# A minibinder on the helical face of a Eubacterium HTH protein

The binder covers a helical surface of an HTH domain-containing protein from Eubacterium, where leucine, isoleucine and aromatic side chains lie among charged and polar ones.

Target sequence: MSRYNKIHRILDIFYMGLNDKYFSTQELSYKYNVSKKTVSRDINEIRSFLSEYRDIIGNAEIVYDRKKQKYHMVYYDYSVQSHSSTCDE

Starting binder, 93 residues: SEEFDAILAVIEALVASGGADRVEVEKHGFLLTVRFDPEREIAYVTAERDGRRATGRVPVSEETYRNVAEDPADHFLLGLHYGFFNLIREVLQ

In silico complex, binder last:
């Protein structure tokens, strides 16, 4: 029996983010049987954690993709792409 | 998923123990361990599968660790989740 109450809801959402899944407040509200407002608070809690723990996690954020109308995690440690190519033209 | 179920199981065991110094679960072929060092204030995390082993550390105050069961310690639990997620990917390679 999977439990999506209180504590486990935030852990489940974070796991989806870590696996590069897209998610919306409507989908999660239905999945966990809670209000969209509750899901928004959960997402903001994870955002707060990501901001606080950058030394461990690196530069990660949960962002909203307007085209898909969903949230997902984005990582910003890839600024090196232009430095490591065949030439830095 | 099997990886998330294993991570959830060790977190649940930790919460149920009230922050015991050592917690270990085996689920879906993963052996997951948390060992707290109160002097250094570090939770050492370990994942093992099929003879492959990976370890990590999650900083945490003793007060937060010992109170994990009474109120959600959401940032520490998220930190544990992240730690185990990376260790599990490492042992699955």
């Amino acid at each position: 029996m999977s439990r999506y109450n209180k504590i486990h809801r935030i852990l489940d959402i974070f796991y989806m983010g870590l696996n590069d899944k897209y998610f919306s407040t409507q989908e999660l509200s239905y999945k966990y049987n809670v209000s969209k407002k509750t899901v928004s608070r959960d997402i903001n809690e994870i955002r707060s954690f990501l901001s606080e723990y950058r030394d461990i996690i690196g530069n990660a954020e949960i962002v909203y993709d307007r085209k898909k109308q969903k949230y997902h995690m984005v990582y910003y440690d890839y600024s090196v792409q232009s430095h490591s190519s065949t030439c830095d033209e | 998923s099997e990886e998330f179920d294993a991570i959830l199981a060790v977190i649940e065991a930790l919460v149920a123990s009230g922050g015991a110094d050592r917690v270990e679960v085996e689920k879906h072929g993963f052996l997951l361990t948390v060992r707290f060092d109160p002097e250094r204030e570090i939770a050492y995390v370990t994942a093992e599968r099929d003879g492959r082993r990976a370890t990590g550390r999650v900083p945490v105050s003793e007060e937060t660790y010992r109170n994990v069961a009474e109120d959600p310690a959401d940032h520490f639990l998220l930190g544990l989740h992240y730690g185990f997620f990376n260790l599990i990917r490492e042992v699955l390679q």

Helix 1 of the binder rests against target H8, L11, D12 and Y15. Helix 3 crosses target I7, I10, F14 and L18 and reaches the stretch from E45 to I57. All structures and all gains or losses in binding are computed, with no measurement to confirm them. Each mutant is built on the baseline, the best design so far, and compared with it.

## L78M

L78M underperforms the baseline in silico by a wide margin. On helix 3, the binder's leucine sits among target I10, F14, I46 and F49. Methionine keeps these neighbors and adds target E45, so lost contacts do not explain the drop. A branched side chain may fit this hydrophobic pocket better than a longer, flexible one.

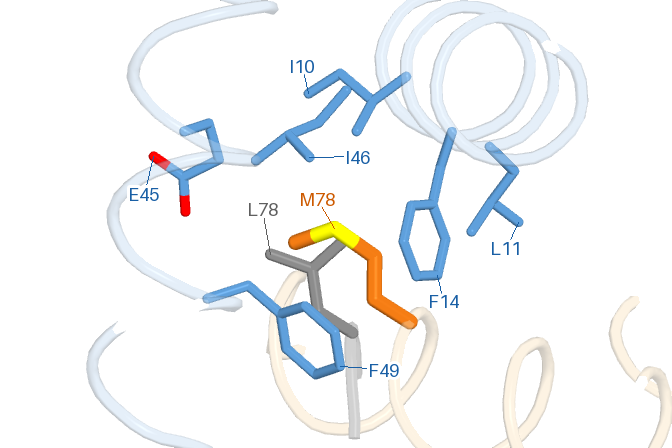
Binder L78M, with the old side chain gray, the new one orange, and target residues including I10, F14, I46 and F49 blue. Only one of the repeated predictions is pictured each time, with dashes for its possible hydrogen bonds; some don't hold up in repeat predictions, and the text doesn't count them.

## I11V

I11V outperforms in silico and becomes the baseline. Both side chains lie against target L11 from helix 1, and elsewhere binder D74 gains contact with target I10. Trimming a carbon may let the helices settle differently, though the local contact gives no clear explanation.

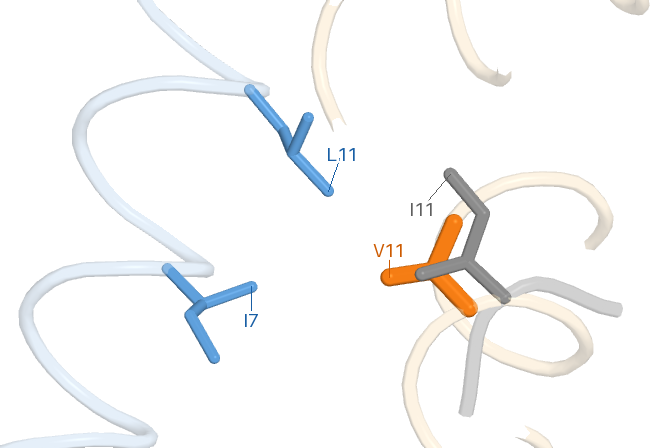
Binder I11V beside target I7 and L11.

## H81F and F85Y

Together, H81F and F85Y on helix 3 outperform the baseline in silico, and both carry forward. Binder F81 gives up histidine's hydrogen bonds to the target backbone, keeps target L11, F14 and Y15, and adds L18. Binder Y85 still lies on target Y15 and L18 and now hydrogen-bonds to the L18 backbone. A nonpolar ring plausibly suits this greasy patch, and a hydroxyl its edge, but neither swap is tested alone.

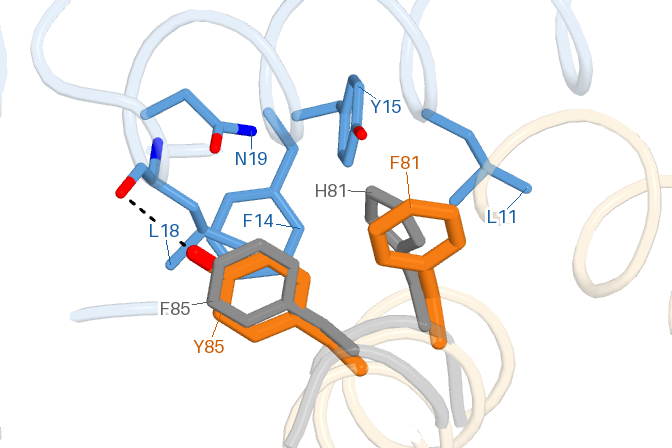
Binder H81F and F85Y with target L11, F14, Y15 and L18.

## H75Y and L77M

The H75Y and L77M mutant underperforms in silico. Tyrosine stays against target S48, F49 and Y53 but lacks histidine's hydrogen bonds to target E52 and the F49 backbone. Nearby on helix 3, methionine loses leucine's contact with target I7 and only grazes L11. Hydrogen bonds from the binder backbone to target R3 also go. Either swap could be responsible.

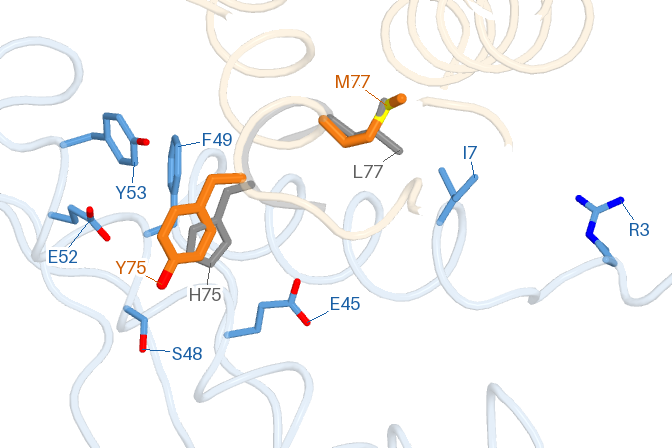
Binder H75Y and L77M with target I7, F49, E52 and Y53.

## H75R, L78Q, F81A and Y82D

Combining H75R, L78Q, F81A and Y82D gives a mutant that severely underperforms in silico. It cannot be placed reliably on the target, so its contacts are unknown. The old helix 3 residues cover target L11, F14, L18 and F49, and charged, polar or tiny replacements probably dismantle that hydrophobic face.

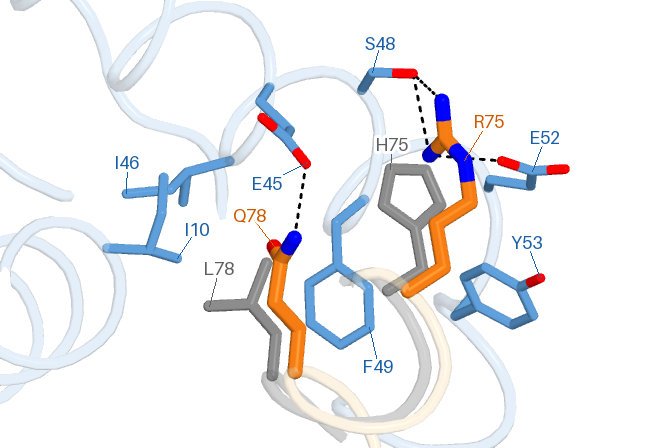
Binder L78Q and H75R with target I10, I46, F49 and E52.

## E3L and D74V

E3L with D74V performs on a par with the baseline in silico and is not kept. On helix 1, leucine touches target Y15 as glutamate does. On helix 3, valine forfeits aspartate's salt bridges to target R3 and K6, but contacts target I10 and removes a negative charge beside target E45. These effects may cancel.

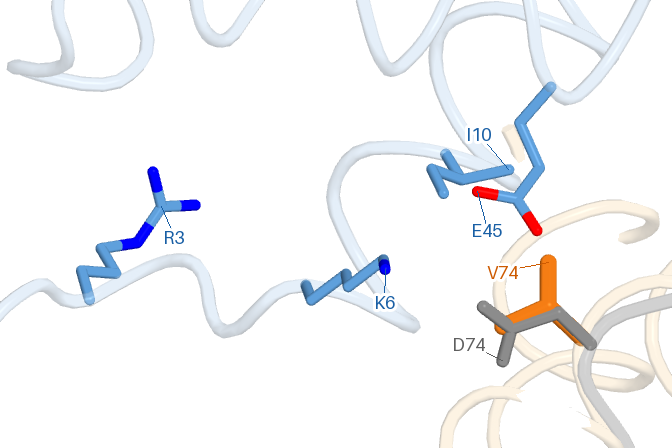
Binder D74V among target R3, K6, I10 and E45.

## L8K and F81T

With L8K and F81T, the design underperforms in silico. Lysine on helix 1 leaves target H8 and scarcely reaches D12, although binder E12 picks up H8. Threonine retains only target F14 from a patch that also includes L11, Y15 and L18. It is probably too small to cover that surface, but its share of the loss is unresolved.

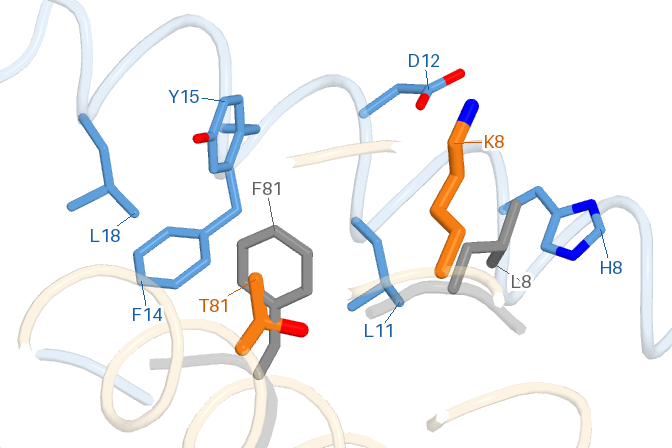
Binder F81T and L8K with target H8, D12, F14 and Y15.

## S1L, L8N, A69S and Y85G

The mutant carrying S1L, L8N, A69S and Y85G underperforms heavily in silico, and no dependable bound arrangement emerges. In the baseline, binder S1 meets target Y15, binder L8 meets target H8, the loop backbone at binder A69 bonds to target R3, and binder Y85 covers target Y15 and L18. Glycine removes a ring and may loosen helix 3, one possible cause among several.

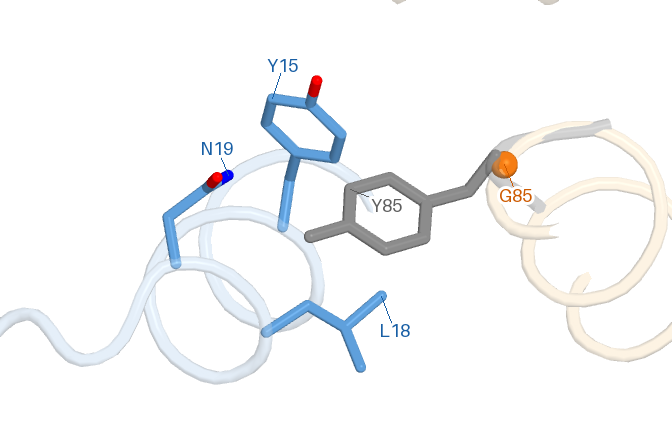
Binder Y85G near target Y15, L18 and N19.

## D71P, H75F, G79R and G83A

D71P, H75F, G79R and G83A, all on helix 3, jointly outperform in silico and form the new baseline. Proline trades salt bridges with target R3 and K6 for packing against R3. Phenylalanine loses histidine's hydrogen bonds but lies across target S48, F49, E52 and Y53. Where glycine hardly reaches target F49, arginine extends over F49, Y53 and I56. Alanine makes no lasting target contact. Fuller coverage of this aromatic patch may outweigh the lost polar bonds, though no single swap can be credited.

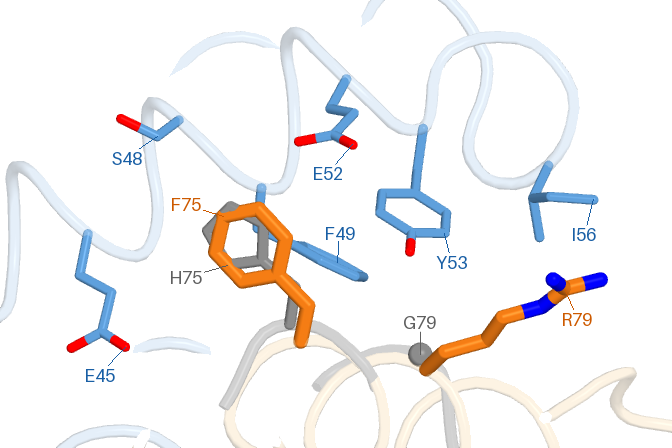
Binder H75F and G79R with target F49, E52, Y53 and I56.

## F75I and R79F

Pairing F75I with R79F underperforms the baseline in silico. Isoleucine holds target F49 and Y53 but loses S48 and E52, while phenylalanine has the same partners as the arginine it replaces. Binder D74 and L78 also lose target I10. Shape seems to matter here beyond hydrophobicity alone.

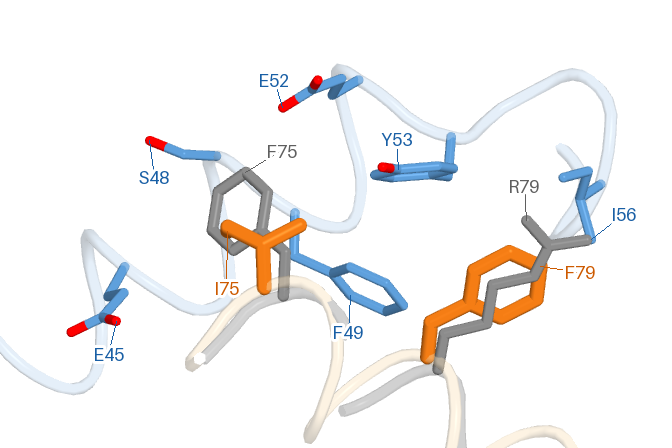
Binder F75I and R79F with target S48, F49, Y53 and I56.

## F75H, F81H, Y82R and Y85R

After the swaps F75H, F81H, Y82R and Y85R, the binder underperforms sharply in silico. The histidines regain hydrogen bonds to target E52 and the L11 backbone. Binder R82 loses target I56, and binder R85 loses target Y15 while bonding to N19. The added hydrogen bonds apparently cannot offset placing so much polarity against a hydrophobic surface.

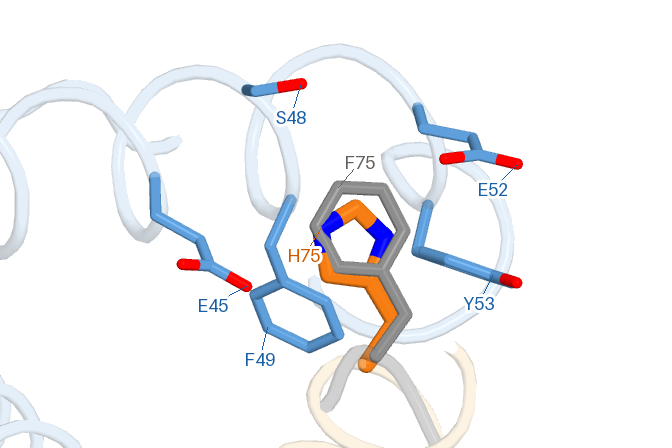
Binder F75H beside target F49, E52 and Y53.

## E70Q, F75R, L77G and Y82V

E70Q, F75R, L77G and Y82V together greatly underperform in silico. The binder loop loses its backbone bond from position 70 to target R3. Arginine forms a salt bridge with target E52 but abandons phenylalanine's packing. Glycine only brushes target I7 and L11, and valine loses target L18 and I56 while gaining F49. Reduced hydrophobic coverage is a likely cause.

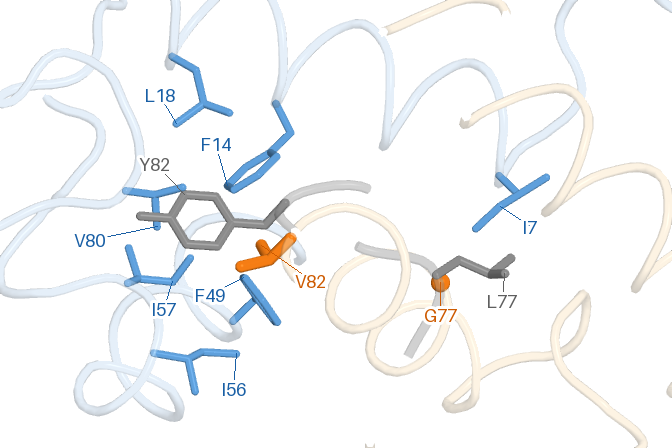
Binder Y82V and L77G with target I7, F14, L18 and I56.

## S1A

S1A matches the baseline in silico, so serine stays. Alanine at the binder's N-terminus loses the hydrogen bond and most of the contact with target Y15, which suggests that this interaction contributes little.

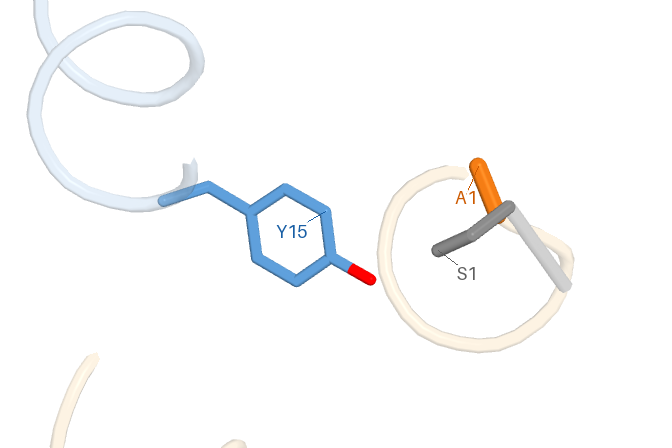
Binder S1A next to target Y15.

## P72K, Y85H, L87A and R89K

P72K, Y85H, L87A and R89K leave performance in silico about unchanged and are not adopted. Binder positions 72, 87 and 89 on helix 3 have no persistent target contact before or after, which probably explains their tolerance. Histidine keeps touching target L18, while the backbone bond there and the target Y15 contact disappear.

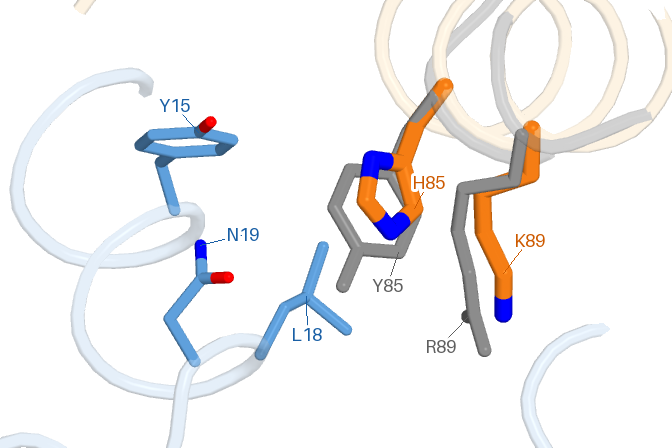
Binder Y85H and R89K with target Y15, L18 and N19.

## F75H and Y82R

The F75H and Y82R pair underperforms in silico. Histidine retains target S48, F49 and Y53 and hydrogen-bonds to E52. Arginine keeps target F14, L18 and I57 but loses I56. A charge among these nonpolar residues may be costly, though its effect cannot be separated from the histidine's.

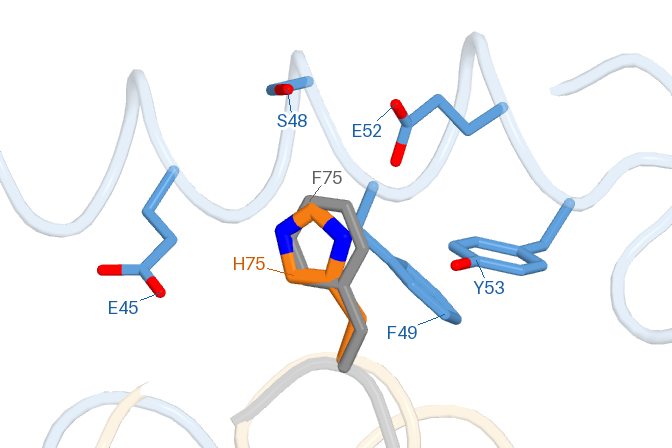
Binder F75H with target S48, F49, E52 and Y53.

## Y85H

Alone, Y85H runs level with the baseline in silico, and tyrosine remains. Histidine again rests on target L18 without the backbone hydrogen bond or the target Y15 contact. Neither interaction appears essential in this baseline.

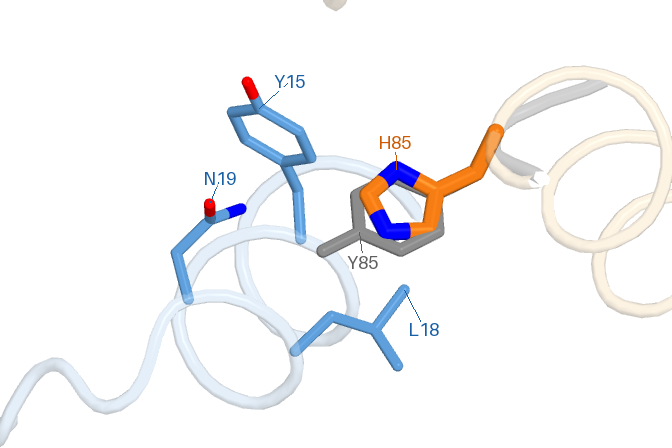
Binder Y85H beside target Y15, L18 and N19.

## E3P

E3P neither outperforms nor underperforms in silico and is set aside. Proline loses glutamate's hydrogen bond to target Y15 and only skims that residue. The bond seems dispensable, and proline is often tolerated in the first turn of a helix.

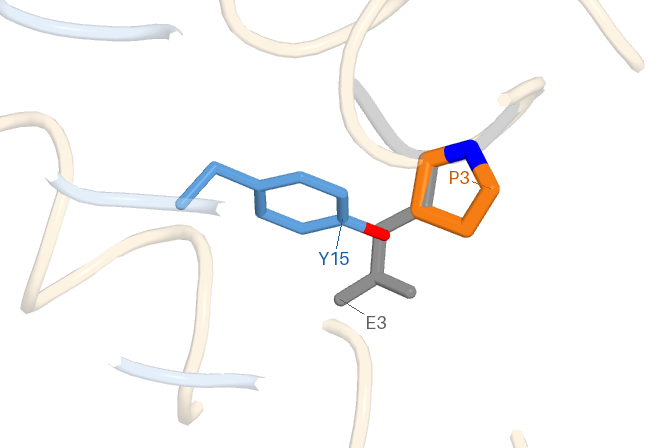
Binder E3P near target Y15.

## R79M and Y85H

R79M plus Y85H roughly ties in silico, leaving the baseline in place. Methionine covers target F49, Y53 and I56 as arginine does, and adds I57. Histidine again keeps only target L18. Since Y85H is neutral alone, a long, flexible chain may matter more at binder position 79 than a positive charge.

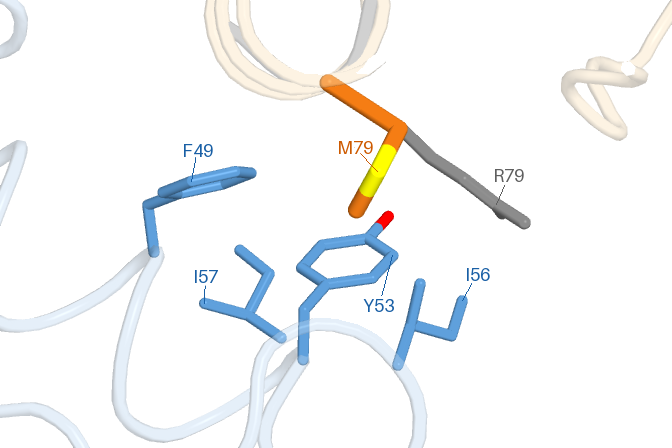
Binder R79M with target F49, Y53, I56 and I57.

## S1A, A16V, P71E and F81M

The combination of S1A, A16V, P71E and F81M underperforms in silico. Alanine still touches target Y15 without a hydrogen bond. With valine, the helix 1 backbone loses its bond to target Y4. Glutamate leaves target R3, and the salt bridge from binder D74 to R3 also goes. Methionine preserves contact with target L11, F14 and Y15. Because S1A is neutral alone, the cost probably lies among the other swaps.

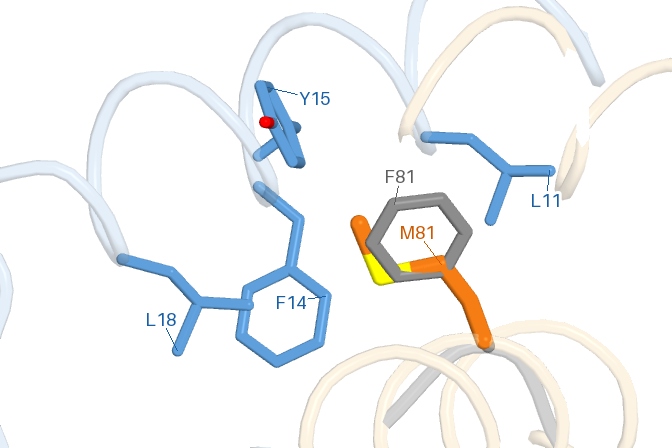
Binder F81M with target L11, F14, Y15 and L18.

## The resulting design

The best design carries I11V, D71P, H75F, G79R, H81F, G83A and F85Y. It far outperforms the starting binder in silico, and its interface is predicted with confidence.

Final binder: SEEFDAILAVVEALVASGGADRVEVEKHGFLLTVRFDPEREIAYVTAERDGRRATGRVPVSEETYRNVAEPPADFFLLRLFYAFYNLIREVLQ

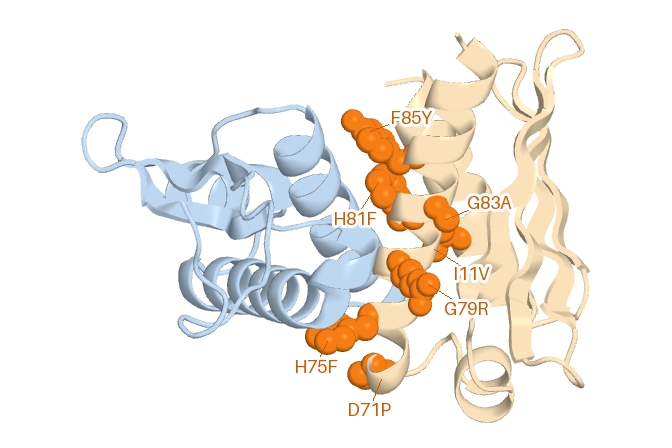
The final complex, with the target pale blue, the binder pale orange and side chains that differ from the start as orange spheres.

## What the target asks of a binder

The predictions favor a broad hydrophobic face on binder helix 3. Its L78 sits against target I10, F14 and F49, where even methionine is much worse. Around it, they favor phenylalanine at binder position 75 over target F49 and Y53, phenylalanine at 81 over target L11, F14 and Y15, and tyrosine at 82 between target L18 and I56. Leucine at 77 covers target I7, and a long chain at 79, arginine or methionine, spans target F49, Y53 and I56. These surrounding preferences come from combined swaps and are less certain individually.

At binder position 85, tyrosine and histidine serve about equally against target L18. On helix 1, valine is favored over isoleucine at position 11, while the hydrogen bonds from positions 1 and 3 each appear optional. The predictions disfavor mutants that shrink the central helix 3 side chains or make them polar or charged, even when they gain a hydrogen bond or salt bridge in return.